How does a small helical protein grip a surface where greasy side chains, charged groups and backbone lie side by side? This site on a bacterial ABM domain-containing protein spans helix, loop and strand, and a partner must cover nonpolar surface while compensating any polar group that it strips of water.

The target sequence: MIYVIATIELEPGSREQFLAAFHALVPLVHAEQGCLEYGPAIDVATGLGPQLPLRSNVVTVMEKWESIEALKTHLIAPHMDEYRTKVSDIVLGMQLQVVEPA

The starting design, an 89-residue minibinder: SLAKLSTEERWKLVDKLVSENAVKYAEEVIKGVEKRLGRKLTEKQKEEVRKSVEFQLNFNPALMIENPEAARAILHRLMLHLYRKFKAQ

Co-folded model of the target and the binder:
Amino acid sequence: MIYVIATIELEPGSREQFLAAFHALVPLVHAEQGCLEYGPAIDVATGLGPQLPLRSNVVTVMEKWESIEALKTHLIAPHMDEYRTKVSDIVLGMQLQVVEPA
Amino acid sequence: SLAKLSTEERWKLVDKLVSENAVKYAEEVIKGVEKRLGRKLTEKQKEEVRKSVEFQLNFNPALMIENPEAARAILHRLMLHLYRKFKAQ
């Protein structure tokens, strides 16, 4: 079992458009073998001192997969290609963290 | 199309497309950013441009290779984003 955190940087003003495409993707990813959790998140203000500044043009994707193999199969699934085509003009970058329970 | 290929064929083709295009596109973006800034980028900033261009090629390689107008628009938007980022440094 692995956790995956994707940090997606978007063209300013495009986050609602991105989230609409992403919400349509989520049920398809949930149906993949080995998907345990998959969903988008946005920064929220808490007032806590250690919290970093809010990022208005970022979506964080919170994922849990049974295995690295499940993650790799996910990345090449046809619905992922379709999603990427829909959002290619508004995604500026992505950082991926893949971690396991310690 | 990439959808018709096996997993191994797909990764091999994507790697080839990235290697054939990444240097040329990165040079174009670097020149565009330097022109707008009025100065040369540092080597660290140039490496960031190269990584960002590689990201765009890997994110949707079919679009980047098969649609030159979409590729040009994506690279221009990337250039403007990096210009704004480096201007603030």

Every structure and effect here comes from a computer model's view of the interface, not from measurement. Each round mutates the working design, the best binder so far, and residues belong to the binder unless marked as the target's.

Round 1. What follows from isoleucine in place of Gln56 and glutamine in place of Phe59, both in helix 2?

Prediction: Predicted affinity is far lower. Gln56 hydrogen-bonds to the backbone of target Val91, while Phe59 rests against target Arg84, Val87, Ser88 and Val91. The variant cannot be placed reliably. Isoleucine has no side-chain hydrogen bond to offer and glutamine lacks a broad nonpolar face, so either could be responsible.

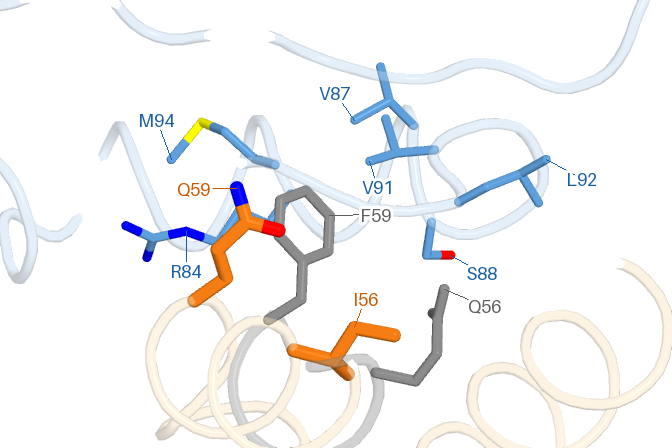
Isoleucine in place of Gln56 and glutamine in place of Phe59 near target Val87 and Val91, with old side chains gray, new ones orange and target residues blue. Throughout, dashed lines are the polar contacts of just the one model drawn; the discussion ignores those that don't recur across predictions.

Round 2. How does helix 3 take lysine in place of Arg77 and glutamate in place of His81?

Prediction: The variant underperforms in silico. Arg77 touches target Asp89 and hydrogen-bonds to its backbone, and His81 lies against target Leu92. The new contacts are uncertain, but glutamate may be unwelcome near target Glu11.

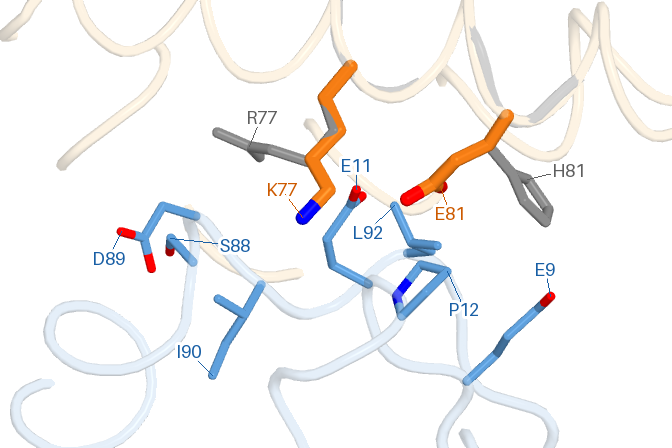
Lysine in place of Arg77 and glutamate in place of His81, overlaid on the earlier pose near target Glu11, Asp89 and Leu92.

Round 3. What about histidine in place of Phe59, with tyrosine in place of the binder's Arg84 in helix 3?

Prediction: Predicted affinity decreases sharply, and no dependable binding mode emerges. Binder Arg84 only grazes target Glu11, so suspicion falls on the smaller, more polar ring at 59, although the pair cannot be separated.

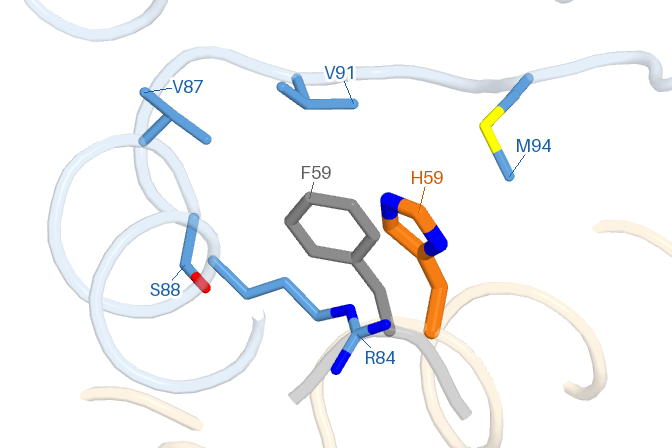
Histidine in place of Phe59, overlaid on the earlier pose near target Arg84, Val87 and Val91.

Round 4. How does helix 2 fare with asparagine in place of Phe59 and glutamine in place of Leu63?

Prediction: The pair is predicted to be very damaging. Leu63 merely brushes target Ser88, whereas Phe59 covers the target's Val87 and Val91. The variant's position is unresolved; two polar amides are probably poor substitutes for that hydrocarbon surface.

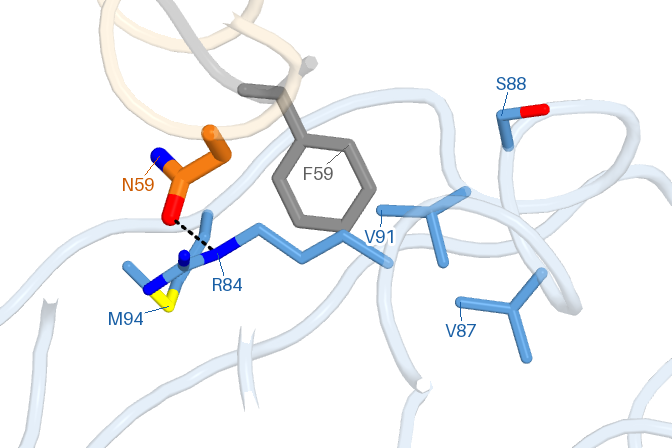
Asparagine in place of Phe59, near target Val87, Ser88 and Val91.

Round 5. What comes of proline in place of Phe59 and serine in place of Asn60?

Prediction: Predicted affinity is much lower, with no trustworthy complex to inspect. Asn60 touches target Arg84 and hydrogen-bonds to target Thr85 and Ser88. Serine may fall short of these partners, while proline removes the neighboring ring and could distort helix 2.

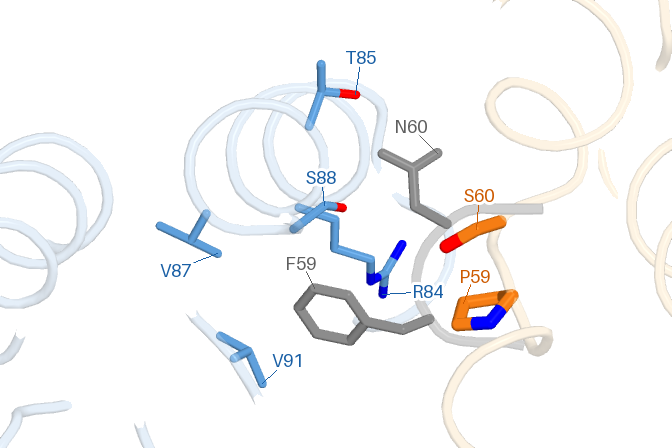
Proline in place of Phe59 and serine in place of Asn60, overlaid on the earlier pose near target Thr85, Ser88 and Val91.

Round 6. What does lysine in place of Val14 do in helix 1?

Prediction: It is predicted to be tolerated, with no real gain, and is not kept. Neither side chain touches the target consistently, which may explain the indifference. Elsewhere, Trp11 meets target Lys72, and Arg10 no longer sits near the like charge of target Arg84.

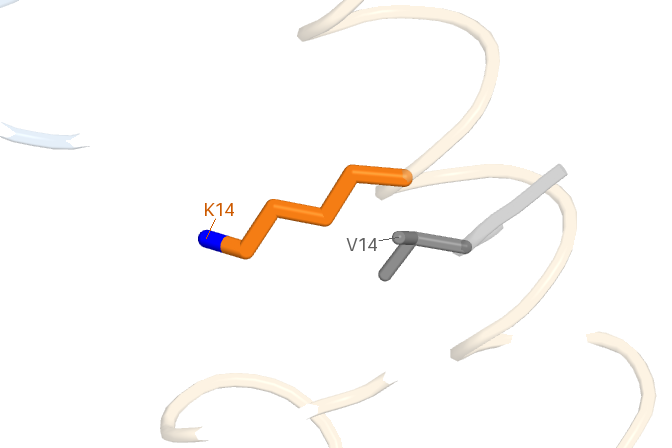
Lysine in place of Val14, with no target residue near enough to draw.

Round 7. What happens with phenylalanine in place of Thr7 and glutamate in place of Phe59?

Prediction: Predicted affinity decreases. Thr7, in helix 1, leans on target Ile76, but the variant's contacts cannot be read with confidence. Bringing a carboxylate to the target valines that Phe59 covers is plausibly costly; the new ring's share is unknown.

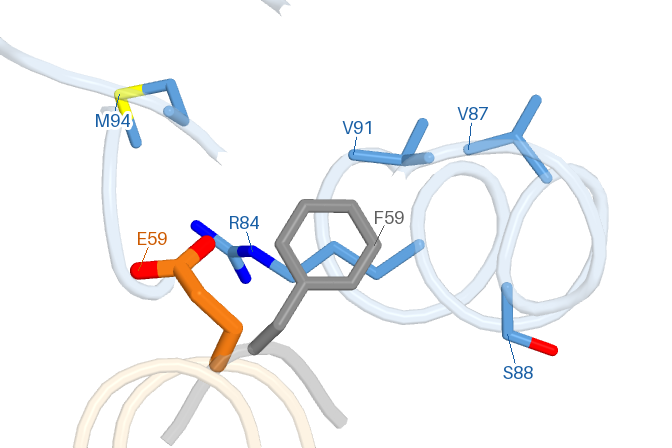
Glutamate in place of Phe59, near target Arg84, Val87 and Val91.

Round 8. What is the effect of leucine in place of Val33 and arginine in place of His81?

Prediction: Predicted affinity is about unchanged, and the working design stays. Position 33, in helix 1, has no lasting target contact either way. Arginine lies against target Leu92 as histidine does, so its long side chain seems an adequate substitute.

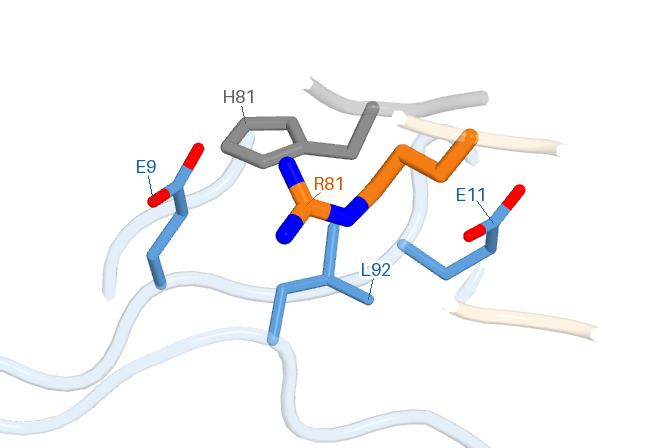
Arginine in place of His81, near target Glu9, Glu11 and Leu92.

Round 9. How does arginine in place of Asn60 fare alone?

Prediction: It is predicted to be harmful, and the binder's placement becomes doubtful. Compact Asn60 hydrogen-bonds to target Thr85 and Ser88. Arginine may be too long for that arrangement, and could bring positive charge close to target Arg84.

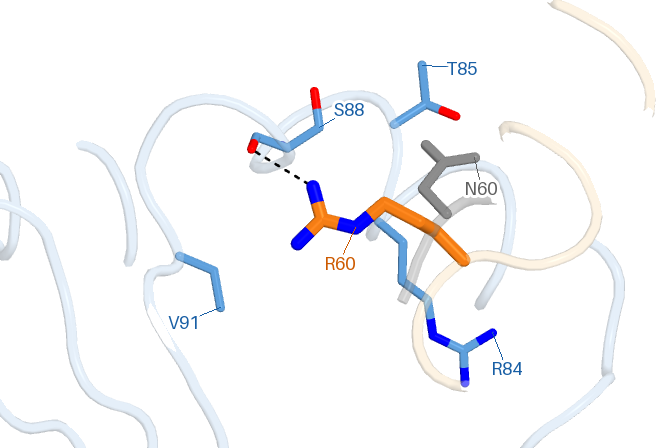
Arginine in place of Asn60, near target Arg84, Thr85 and Ser88.

Round 10. What about asparagine in place of Gln56 and methionine in place of His81?

Prediction: This pair underperforms in silico. The shorter amide might miss the backbone of target Val91, or methionine might sit differently from histidine on target Leu92. Without a reliable structure, neither explanation can be preferred.

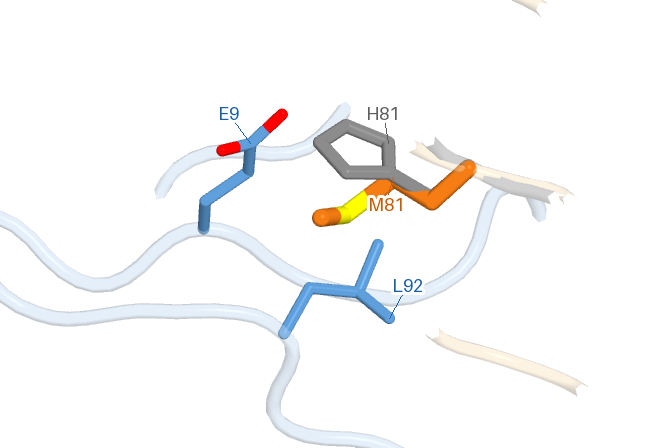
Methionine in place of His81, overlaid on the earlier pose near target Glu9 and Leu92.

Round 11. What results from glutamine in place of Arg10 and glycine in place of His81?

Prediction: Predicted affinity is lower, and the new geometry is uncertain. Arg10, in helix 1, touches target Ile76 and forms a salt bridge with target Asp81. Glutamine lacks the necessary charge, and glycine leaves no side chain for target Leu92; both losses may count.

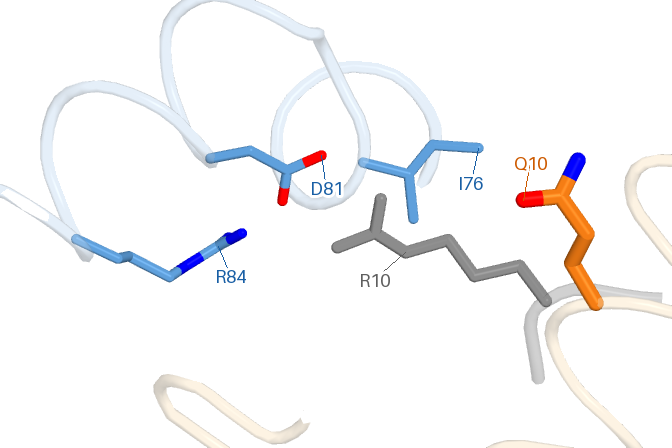
Glutamine in place of Arg10, overlaid on the earlier pose near target Ile76, Asp81 and Arg84.

Round 12. How does helix 2 respond to tyrosine in place of Phe55 and valine in place of Phe59?

Prediction: Predicted affinity decreases steeply, leaving no convincing docked arrangement. Phe55 lies along target Val91, Leu92, Gly93 and Met94. An added hydroxyl may not fit there, and valine, though nonpolar, may be too small to replace the ring at 59.

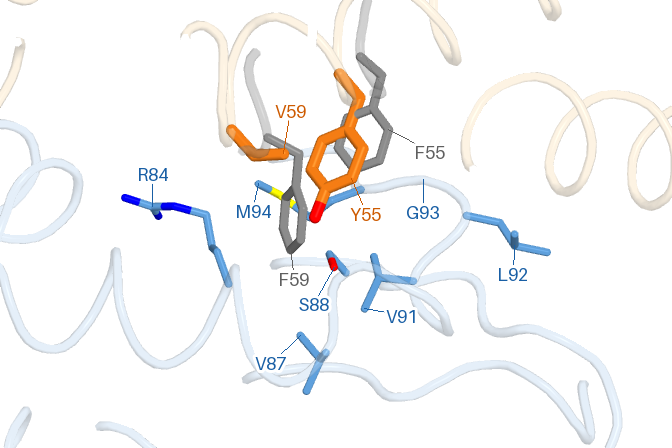
Tyrosine in place of Phe55 and valine in place of Phe59, near target Val87, Val91 and Met94.

Round 13. What follows from lysine in place of Arg77 and asparagine in place of His81?

Prediction: The pair is predicted to be harmless, but offers no advantage and is not kept. Lysine preserves both interactions with target Asp89 and adds a salt bridge to target Glu11, while asparagine scarcely reaches target Leu92. Asn60 gains a hydrogen bond to the backbone of target Arg84. Since round 2 also carries Lys77, its loss points to the glutamate at 81.

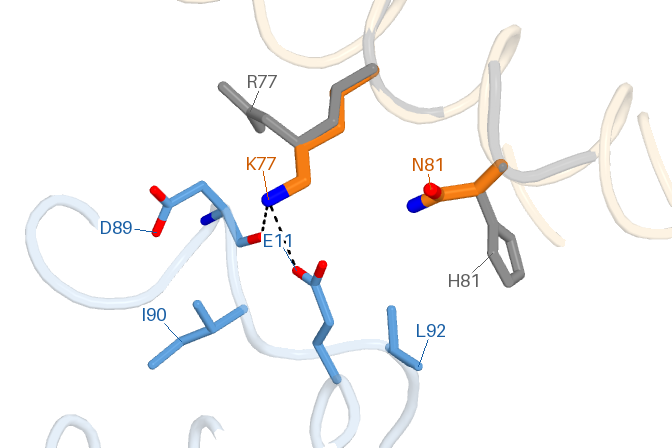
Lysine in place of Arg77 and asparagine in place of His81 near target Glu11, Asp89 and Leu92, with the old binder overlaid on the new pose.

Round 14. What comes of valine in place of Leu2 and arginine in place of His81?

Prediction: Predicted affinity is higher, and both mutations enter the working design. Position 2, in a loop, makes no steady contact before or after, and position 81 still rests on target Leu92. These contacts do not explain the gain, and the same arginine accompanies no change in round 8.

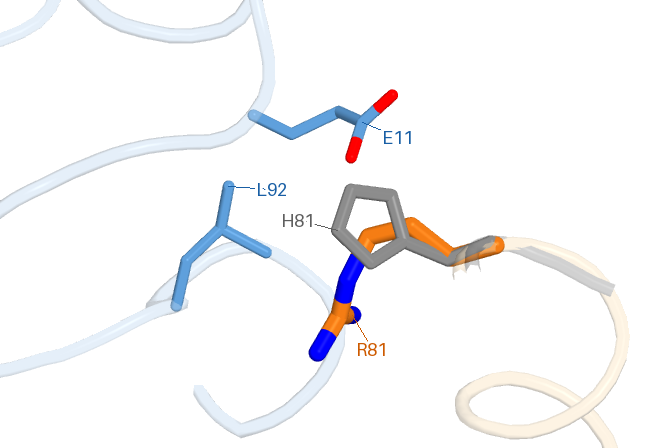
Arginine in place of His81 near target Glu11 and Leu92, with the old binder overlaid on the new pose.

Round 15. What does tryptophan in place of Pro61 do in helix 2?

Prediction: It far outperforms the working design in silico and is carried forward. Proline has no consistent target contact, whereas tryptophan reaches target Ile76. Arg10 gains contact with target Pro78, and Trp11 with target Lys72. Arg10 is no longer close to target Arg84, while Asn60 loses its contact with that residue and its hydrogen bond to target Thr85. Covering the isoleucine with a large ring probably outweighs those losses, and removing proline may also ease the helix.

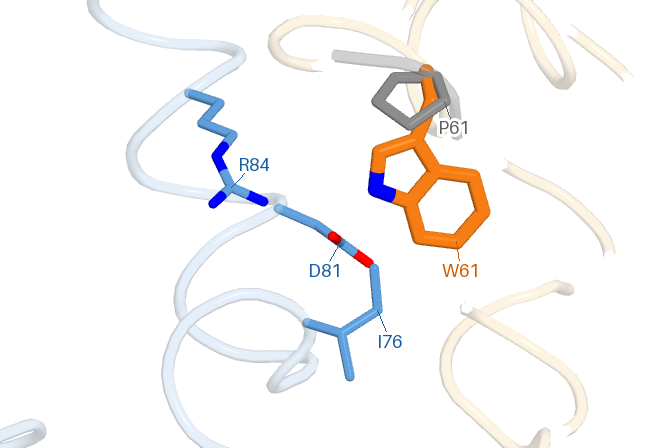
Tryptophan in place of Pro61, near target Ile76, Asp81 and Arg84.

Round 16. How does helix 1 take lysine in place of Val14 and phenylalanine in place of Leu17?

Prediction: The pair is predicted to be advantageous and joins the working design. Valine only skims target Ile76, but lysine settles against it, presumably through its longer hydrocarbon stem. Neither residue at 17 holds a target contact. Leu63 now meets target Thr85, and Gln56's hydrogen bond to the backbone of target Val91, seen at the start, reappears. Lys14 alone is neutral in round 6, so the gain may depend on Phe17 or on the mutations adopted since.

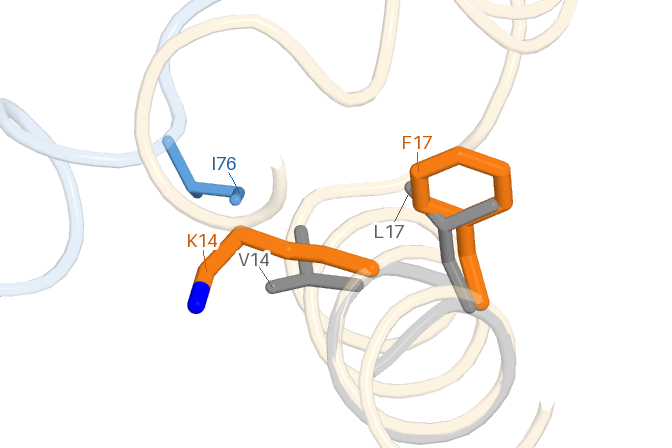
Lysine in place of Val14 and phenylalanine in place of Leu17, shown with target Ile76.

Round 17. What happens with proline in place of Arg10 and histidine in place of Leu63?

Prediction: Predicted affinity is far lower. Proline still touches target Ile76, but gives up arginine's hydrogen bond to that residue's backbone, its contact with target Pro78 and its salt bridge to target Asp81. Histidine, like leucine, meets target Thr85. Although Thr7 picks up target Thr73, Lys14 leaves target Ile76, and Trp11 and Gln56 lose their hydrogen bonds to the target's backbone. Proline, which may also disturb helix 1, is the likelier cause but is not tested alone.

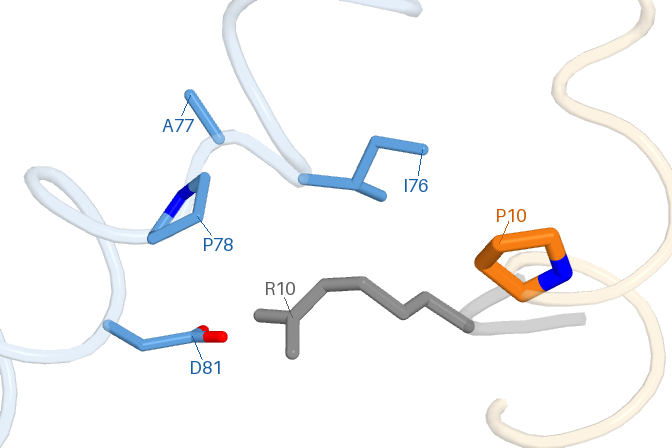
Proline in place of Arg10, near target Ile76, Pro78 and Asp81.

Round 18. How does tyrosine in place of Phe55 fare alone?

Prediction: It is predicted to be very harmful. Phenylalanine covers the target from Val91 to Met94, whereas tyrosine only brushes target Met94. Trp11 parts from target Leu75, Asn60 from target Ser88, and Gln56 loses its hydrogen bond to target Val91. The side chains differ by just a hydroxyl, suggesting that this spot lacks either room or a polar partner for it.

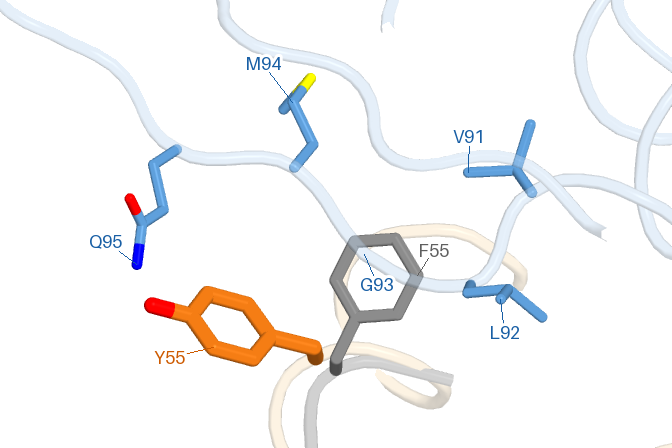
Tyrosine in place of Phe55, near target Val91, Leu92, Gly93 and Met94.

The best design overall comes from round 16 and carries Val2, Lys14, Phe17, Trp61 and Arg81. Its predicted affinity is far higher than the starting design's, and its interface is modelled with confidence.

Its sequence: SVAKLSTEERWKLKDKFVSENAVKYAEEVIKGVEKRLGRKLTEKQKEEVRKSVEFQLNFNWALMIENPEAARAILHRLMLRLYRKFKAQ

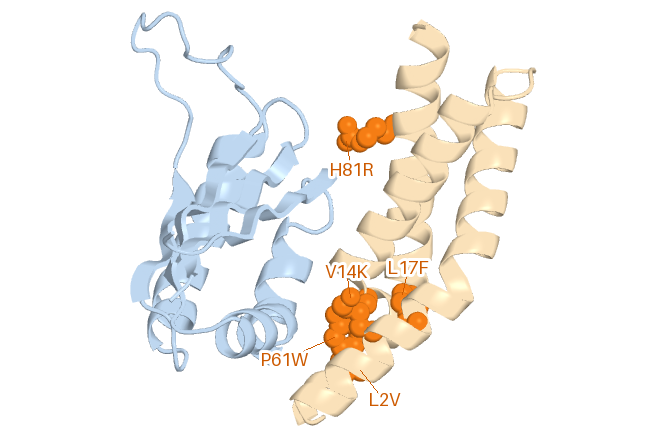
The final complex, with the target pale blue, the binder pale orange and side chains that differ from the start as orange spheres.

The predictions favor a binder that covers two nonpolar patches. Phe55 and Phe59 lie over the target's Val87 and its stretch from Val91 to Met94. Target Ile76 is surrounded by Thr7, Arg10, Trp11, Lys14 and Trp61, with the large aromatic at 61 giving the clearest predicted gain.

Around these patches, the favored side chains answer the target's polar groups. Arg10 pairs with target Asp81, and in the final model Arg81 pairs with target Glu11 while resting on target Leu92. Arg10, Trp11 and Gln56 hydrogen-bond to target backbone, compact Asn60 sits by target Ser88, and position 77 appears to accept either arginine or lysine against target Asp89.

The predictions argue directly against tyrosine at 55 and arginine at 60, and by comparison against glutamate at 81. Every replacement tried for Phe59, Arg10 or Gln56 also accompanies lower predicted affinity, always alongside a second mutation, so keeping these residues is the cautious choice.